Side-chain substitutions in a minibinder against a Marinospirillum acetyltransferase

The site on ribosomal-protein-alanine N-acetyltransferase from Marinospirillum posed a mixed chemical problem. Carboxylates, arginines, aromatic rings and strand backbone lay close together, so a binder had to accommodate both signs of charge while covering nonpolar surface. All structures and binding effects described here, however plausible, were computed rather than measured.

Target sequence: MSDSRLRVLNEDDLAPLLELAASDPQAWQETGWLASLQQDEVWGLHAAAGELQAALVLGWGYLEAEVLYVLVAPQFRRQGLAKQLLKQAIFRAQQEKAERLLLEVRASNQAACLLYQHLGFALDGRRKGYYTCQSSPTGREDALLMSLQLQT

Starting binder sequence: MIDLSKLTEKELRRLARQILREIYRDFRRRRIENGEDEDDGEDKTLKVILYLPNSNTPFIVESKVKDFPKPRQ

Computed backbone of the complex, before any changes:
Amino acid sequence: MSDSRLRVLNEDDLAPLLELAASDPQAWQETGWLASLQQDEVWGLHAAAGELQAALVLGWGYLEAEVLYVLVAPQFRRQGLAKQLLKQAIFRAQQEKAERLLLEVRASNQAACLLYQHLGFALDGRRKGYYTCQSSPTGREDALLMSLQLQT
Amino acid sequence: MIDLSKLTEKELRRLARQILREIYRDFRRRRIENGEDEDDGEDKTLKVILYLPNSNTPFIVESKVKDFPKPRQ
Repeated sequence: MSDSRLRVLNEDDLAPLLELAASDPQAWQETGWLASLQQDEVWGLHAAAGELQAALVLGWGYLEAEVLYVLVAPQFRRQGLAKQLLKQAIFRAQQEKAERLLLEVRASNQAACLLYQHLGFALDGRRKGYYTCQSSPTGREDALLMSLQLQT
Repeated sequence: MIDLSKLTEKELRRLARQILREIYRDFRRRRIENGEDEDDGEDKTLKVILYLPNSNTPFIVESKVKDFPKPRQ
């Protein structure tokens, strides 16, 4: 039974976001989060007690939108929170009449790729060596570019 | 072809941000290809200038590279 609460975040949520992001060694720095809170649409999922469990950053373009970051606290993973946030992003993009929703994901992140495919995202391309990867011989891995068409 | 004179300020700002995201991704990609520190130059500033038909005042959005971090997931 999910009792998570979904809401838009603002600059007052910076500290909880930085705490949530502390589990990601390659998380955005504070300046990136603050810029995003000022210019993007940031969604949070909160426990009934108020703890921020997960967040998604939705960036607006013209007739399109992009999922710029999806982050779930380790202790709350595999409970469908990322899927809930992505469904909200899809709904918001449809409300704003975007024609497609875009994202980039590490090639090695199979779980995320399967989730995006389940939601209807298709592979559009890749950016070679775009992300750092400690386990890679080159120290880098590709970004996969995926999109979801949002018609009518 | 987008007719800029038909866009609201909200739409113009979204278009400008879309353009900036792609420019900054390309900026970082080129640094990676050249073996340079991809985070060097984060304080660099770029402007997107949209010249509107029948207006003497262009629409300008200015930002720093660091305000558009790489997507993460």

The 73-residue binder met the target mainly through its first helix (including residues 10 to 32) and its C-terminal loop (including residues 66 to 73). Each design made three substitutions in the template, the best binder up to that point, so individual contributions could only be inferred. Substituted residues always belong to the binder, and the partners they contact belong to the target.

The first design changed Arg17 to Phe, Arg29 to Glu and Gln73 to Asn. Arg17 had rested on target Gln39, Arg29 had grazed Tyr130, and Gln73 had hydrogen-bonded to Tyr116 and the backbone of Val70 and Glu104. The combination was predicted to benefit binding and became the template. Phe17 still lay against Gln39, while Asn73 exchanged the Tyr116 bond for one to the Val67 backbone. Glu29 formed a salt bridge with target Arg127, so the charge reversal plausibly helped.

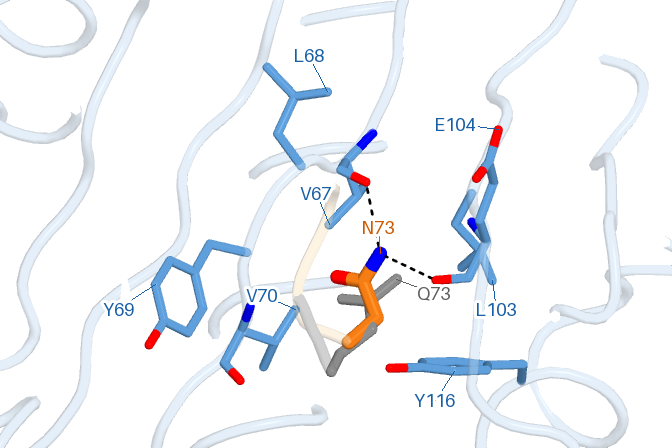
Gln73 to Asn near target Val67, Val70, Glu104 and Tyr116, with the old side chain gray, the new one orange and target residues blue. Here and below, any dashes link polar atoms that lie close in one sampled model; a bond that most other predictions lack is treated as absent in the text.

The next design changed Lys66 to Arg, Phe68 to Val and Asn73 to Ala. Lys66 had brushed target Thr31 and Gly32, Phe68 had rested on Gln39, and Asn73 had bonded to strand backbone. These changes decreased predicted affinity. Arg66 and Val68 both reached target Trp28, but Ala73 only skimmed Asn109. A methyl group was probably too small to replace the terminal residue's bonds and packing.

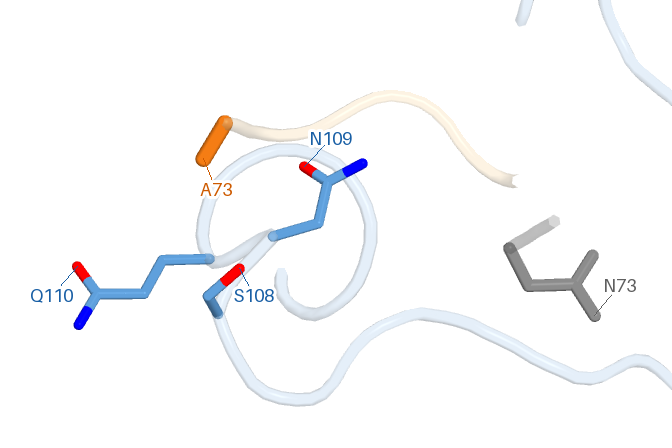
Asn73 to Ala near target Ser108, Asn109 and Gln110, with the old binder superimposed on the new pose.

Phe17 to Ile, Gln18 to Ser and Glu22 to Trp altered helix residues that had, respectively, contacted target Gln39, hydrogen-bonded to Glu64 and the Tyr62 backbone, and paired with Arg127. Modelled affinity fell. Ile17 and Ser18 hardly reached the target, and Trp22 found no stable partner. Serine was presumably too short for glutamine's bonds, and a salt bridge had also gone.

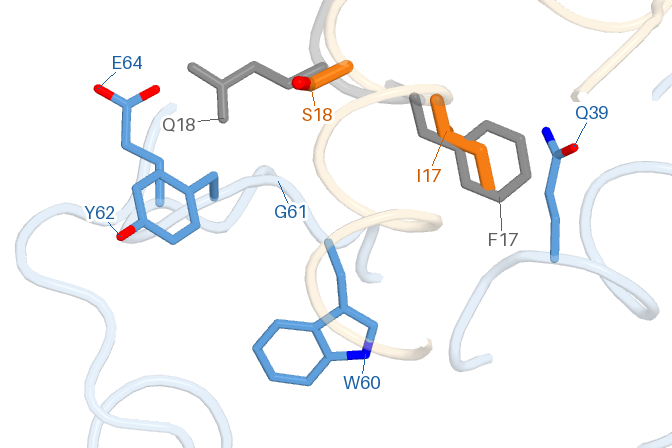
Gln18 to Ser and Phe17 to Ile near target Gln39, Tyr62 and Glu64.

Glu11 to Leu, Glu22 to Tyr and Glu29 to Asp replaced one helix glutamate lying on target Tyr62 and two paired with Arg127. The predicted effect was unfavorable. Asp29 kept its bridge and Tyr22 bonded to target Glu64, but Leu11 had little contact with Tyr62. The new hydrogen bond may not have repaid the lost ion pair and packing.

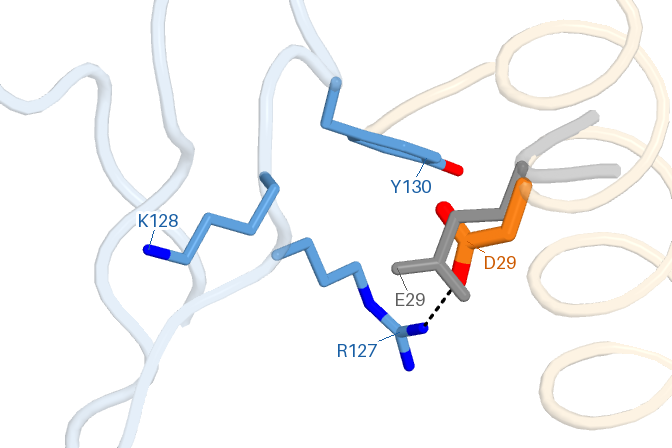
Glu29 to Asp near target Arg127, Lys128 and Tyr130.

Another design changed Ile2 to Phe, Gln18 to Trp and Lys66 to Ile. Ile2 had leaned on target Tyr62, Gln18 had bonded to Tyr62 and Glu64, and Lys66 had been peripheral. The computed result was a large loss. Phe2 retained Tyr62, but Trp18 touched only Gly61 and Ile66 held nothing. The pose shifted and several C-terminal contacts disappeared, perhaps because the bulky indole could not reproduce glutamine's fit.

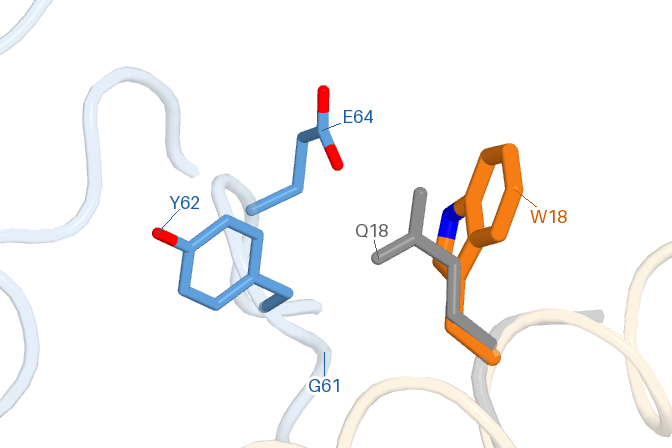
Gln18 to Trp near target Gly61, Tyr62 and Glu64.

Ile23 to Lys, Tyr24 to Ala and Lys66 to Ala involved two helix residues without steady target contacts and the loop lysine that brushed Thr31 and Gly32. This set was predicted to be beneficial and became the template. Lys23 and Ala24 remained off the interface, Ala66 grazed target Gly32, and binder Phe68 loosened from Gln39. The contacts did not explain the gain.

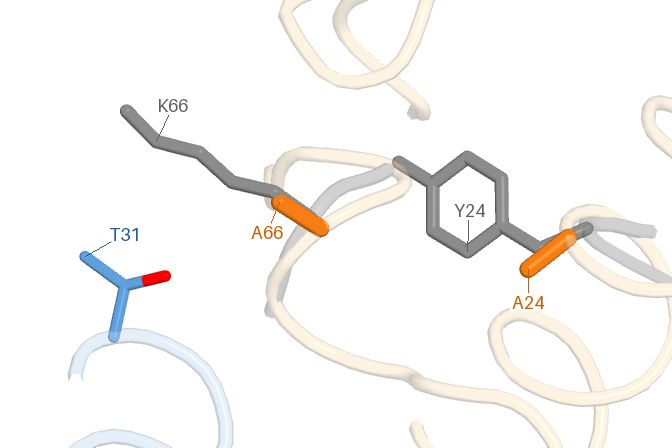
Lys66 to Ala and Tyr24 to Ala, shown with target Thr31.

Glu29 to Asp was then combined with Pro69 to Leu and Pro71 to His. Glu29 had paired with target Arg127, Pro69 had rested on Trp28 and Gly32, and Pro71 had covered Leu68 and Glu104 while its backbone bonded to Tyr131. Predicted affinity decreased sharply. Asp29 kept the bridge, but Leu69 lost contact, His71 retained only Leu68, and binder Lys70 left Tyr130. The prolines, whose rings restrict the backbone, had probably held the loop in shape.

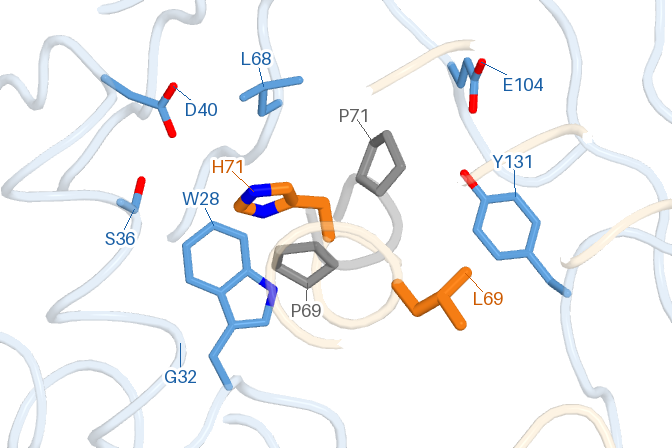
Pro71 to His and Pro69 to Leu near target Trp28, Gly32, Leu68, Glu104 and Tyr131.

The following design changed Leu7 to Met, Phe68 to Trp and Asn73 to Leu. Leu7 had contacted target Tyr62, Phe68 had skimmed Gln39, and Asn73 had bonded to the Val67 and Glu104 backbone. Modelled affinity stayed about where it was, and the template was retained. Met7 kept Tyr62, Trp68 settled on Gln39, and Leu73 nestled among target Val67, Leu68, Val70, Leu103, Val105 and Tyr116. Nonpolar packing may have offset both the lost terminal bonds and several contacts lost by binder Arg21.

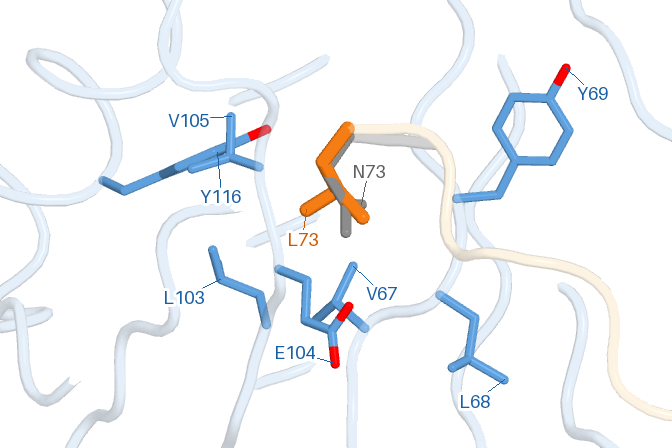
Asn73 to Leu among target Val67, Leu68, Leu103, Val105 and Tyr116.

Glu11 to Lys, Gln18 to Phe and Arg28 to Val changed helix residues that had, respectively, lain on target Tyr62, bonded to Tyr62 and Glu64, and grazed Tyr130. The prediction was unfavorable. Phe18 packed against Gly61, Glu64 and Leu102 without hydrogen bonds, Lys11 and Val28 made only glancing contacts, and binder Lys10 lost its bridge to Glu96. As with serine and tryptophan, the missing amide at position 18 was a likely cost.

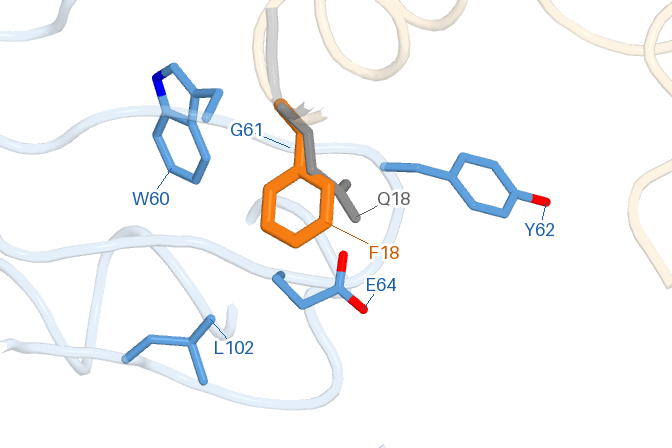
Gln18 to Phe near target Gly61, Tyr62, Glu64 and Leu102.

Ile2 to Val, Ala66 to Asn and Pro71 to Ile affected contacts with target Tyr62, the edge of Gly32, and the patch formed by Leu68, Glu104 and Tyr131. A loss was computed. All three replacements kept their partners, although binder Asn73 lost its backbone bond to Asn109. The contacts explained little, but greater loop flexibility was a possible cause.

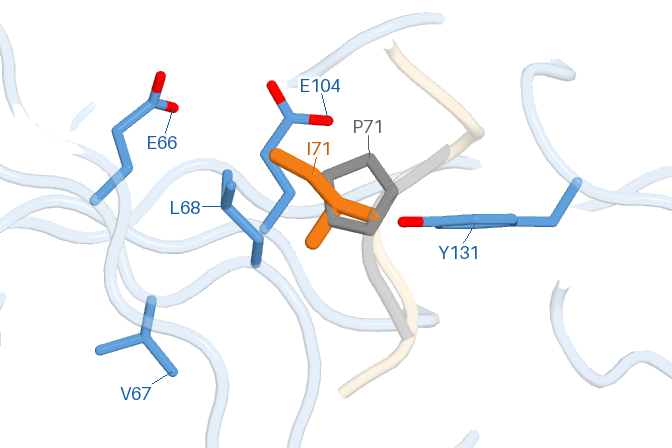
Pro71 to Ile near target Leu68, Glu104 and Tyr131.

A further design changed Glu38 to Asp, Phe68 to Leu and Pro71 to Phe. Loop residue Glu38 had paired with target Arg140, Phe68 had skimmed Gln39, and Pro71 had occupied the same patch. The set was predicted to be detrimental. Asp38 and Leu68 in the binder preserved the old contacts and Phe71 added target Glu66, yet the Asn109 bond vanished again. Proline's geometry may have mattered more than extra surface.

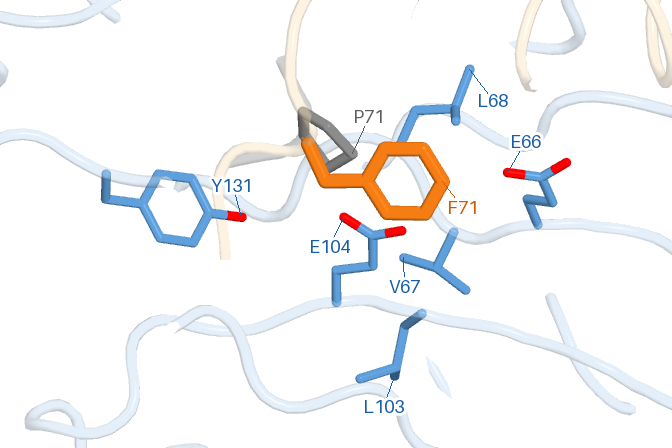
Pro71 to Phe near target Glu66, Leu68, Glu104 and Tyr131.

Pro69 to Ala, Lys70 to His and Arg72 to Met all lay in the C-terminal loop. Pro69 had covered target Trp28 and Gly32, Lys70 had engaged Trp28, Tyr130 and Tyr131, and Arg72 had paired with Asp24 and bonded to Gln26. The changes decreased expected affinity. Ala69 lost Gly32 and His70 lost Tyr131. Met72 kept the backbone bonds to target Leu68 and Val70 but lacked arginine's polar contacts, a plausible part of the cost.

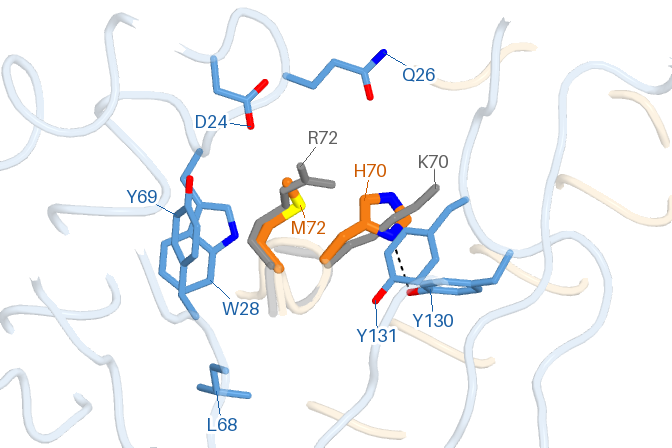
Arg72 to Met and Lys70 to His near target Asp24, Gln26, Trp28, Tyr130 and Tyr131.

Ile32 to His, Glu38 to Leu and Pro69 to Lys replaced residues that had, respectively, packed against target Tyr130 and Arg140, paired with Arg140, and covered Trp28 and Gly32. Predicted affinity fell steeply. His32 bonded to Arg140 but left Tyr130, Leu38 made no lasting contact, and Lys69 kept its partners. Losing both nonpolar cover and a countercharge around Arg140 probably compounded the removal of a proline.

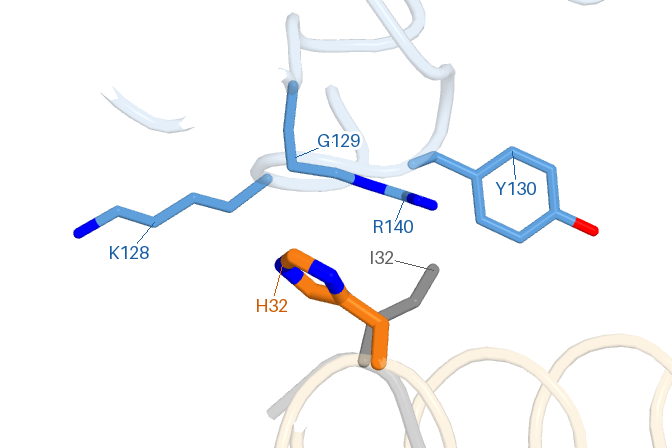
Ile32 to His near target Tyr130 and Arg140.

Ile2 to Trp and Leu7 to Arg, at loop positions touching target Tyr62, accompanied Ile32 to Glu, at the helix position touching Tyr130 and Arg140. The modelled outcome was unfavorable. Glu32 gained a bridge to Arg140 but lost Tyr130, and neither Trp2 nor Arg7 held Tyr62. One ion pair apparently did not compensate for reduced packing on two tyrosines.

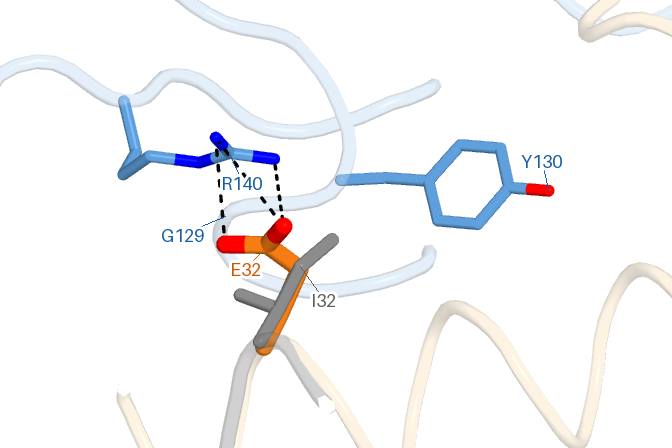
Ile32 to Glu near target Gly129, Tyr130 and Arg140.

The next design changed Ile2 to Leu, Phe68 to Ile and Lys70 to Glu. Ile2 had contacted target Tyr62, Phe68 had skimmed Gln39, and Lys70 had lain on Tyr130 and Tyr131, near the like charge of Arg140. The calculation indicated a loss. Leu2 kept Tyr62, while Ile68 lost contact. Glu70 removed the charge conflict but gave up Tyr131 and the bond to the Tyr130 backbone, and binder residues 72 and 73 also lost contacts. Lysine's interactions may have outweighed its repulsion.

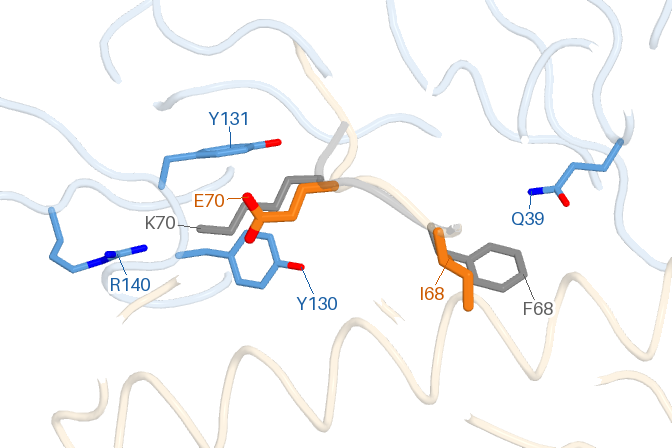
Lys70 to Glu and Phe68 to Ile near target Gln39, Tyr130, Tyr131 and Arg140.

Glu11 to Leu, Phe17 to His and Arg25 to Leu altered helix residues that had, respectively, rested on target Tyr62, rested on Gln39, and bridged Glu66 and Glu104 close to Arg127. The combination was predicted to be detrimental. Leu11 and His17 made only marginal contacts. Leu25 packed on Arg127 and Tyr130, but both bridges disappeared, as did that from binder Arg21 to Glu66. The acidic patch was probably left short of countercharge.

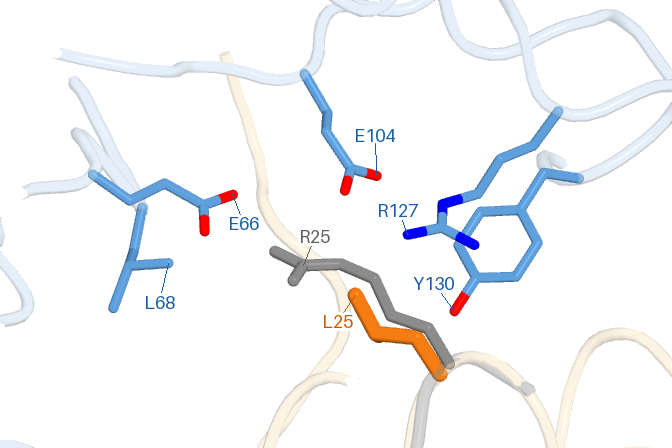
Arg25 to Leu near target Glu66, Glu104, Arg127 and Tyr130.

Arg21 to Leu was combined with Pro69 to Leu and Pro71 to Asn. Helix residue Arg21 had bridged target Asp40 and Glu66 and bonded to the Trp60 backbone, while the prolines had covered Trp28, Gly32, Leu68 and Glu104. Predicted affinity decreased greatly. All three replacements merely brushed the target, and binder Lys70 again left Tyr130. Anchoring by both helix and loop had probably been weakened.

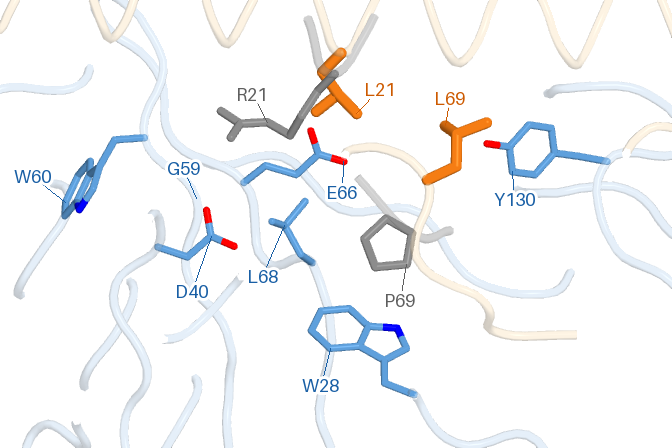
Arg21 to Leu and Pro69 to Leu near target Trp28, Asp40, Trp60 and Glu66.

The best design overall was therefore the template carrying Arg17 to Phe, Ile23 to Lys, Tyr24 to Ala, Arg29 to Glu, Lys66 to Ala and Gln73 to Asn. It was predicted to bind far better than the starting binder, with a confidently modelled interface.

Final binder sequence: MIDLSKLTEKELRRLAFQILREKARDFRERRIENGEDEDDGEDKTLKVILYLPNSNTPFIVESKVADFPKPRN

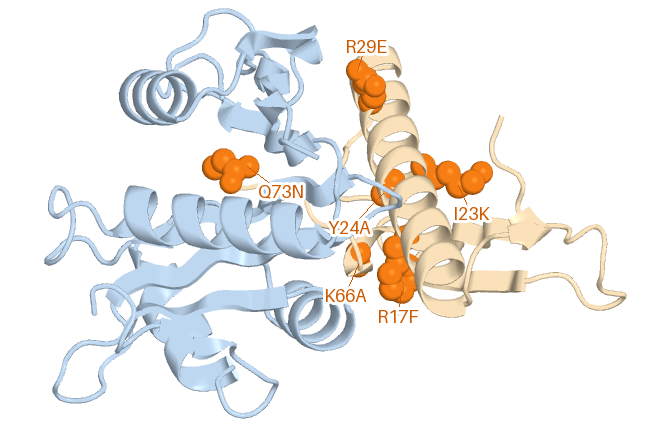
The final complex, with the target pale blue, the binder pale orange and side chains that differ from the start as orange spheres.

The predictions favored complementary charges placed at specific sites: binder Arg21 and Arg25 against target Asp40, Glu66 and Glu104, binder Arg72 against target Asp24, and binder Glu29 and Glu38 against target Arg127 and Arg140. They also favored an amide at position 18 for target Tyr62 and Glu64, and aliphatic side chains at positions 2, 7 and 32 against the target tyrosines. In the C-terminal loop they favored prolines at 69 and 71, lysine at 70, and a residue at 73 able to engage the strands around target Val67, whether by hydrogen bonds (Asn) or packing (Leu). Although no substitution was tested alone, the predictions argued against replacing the prolines or Gln18, shrinking residue 73 to alanine, or exchanging the paired charges for nonpolar side chains.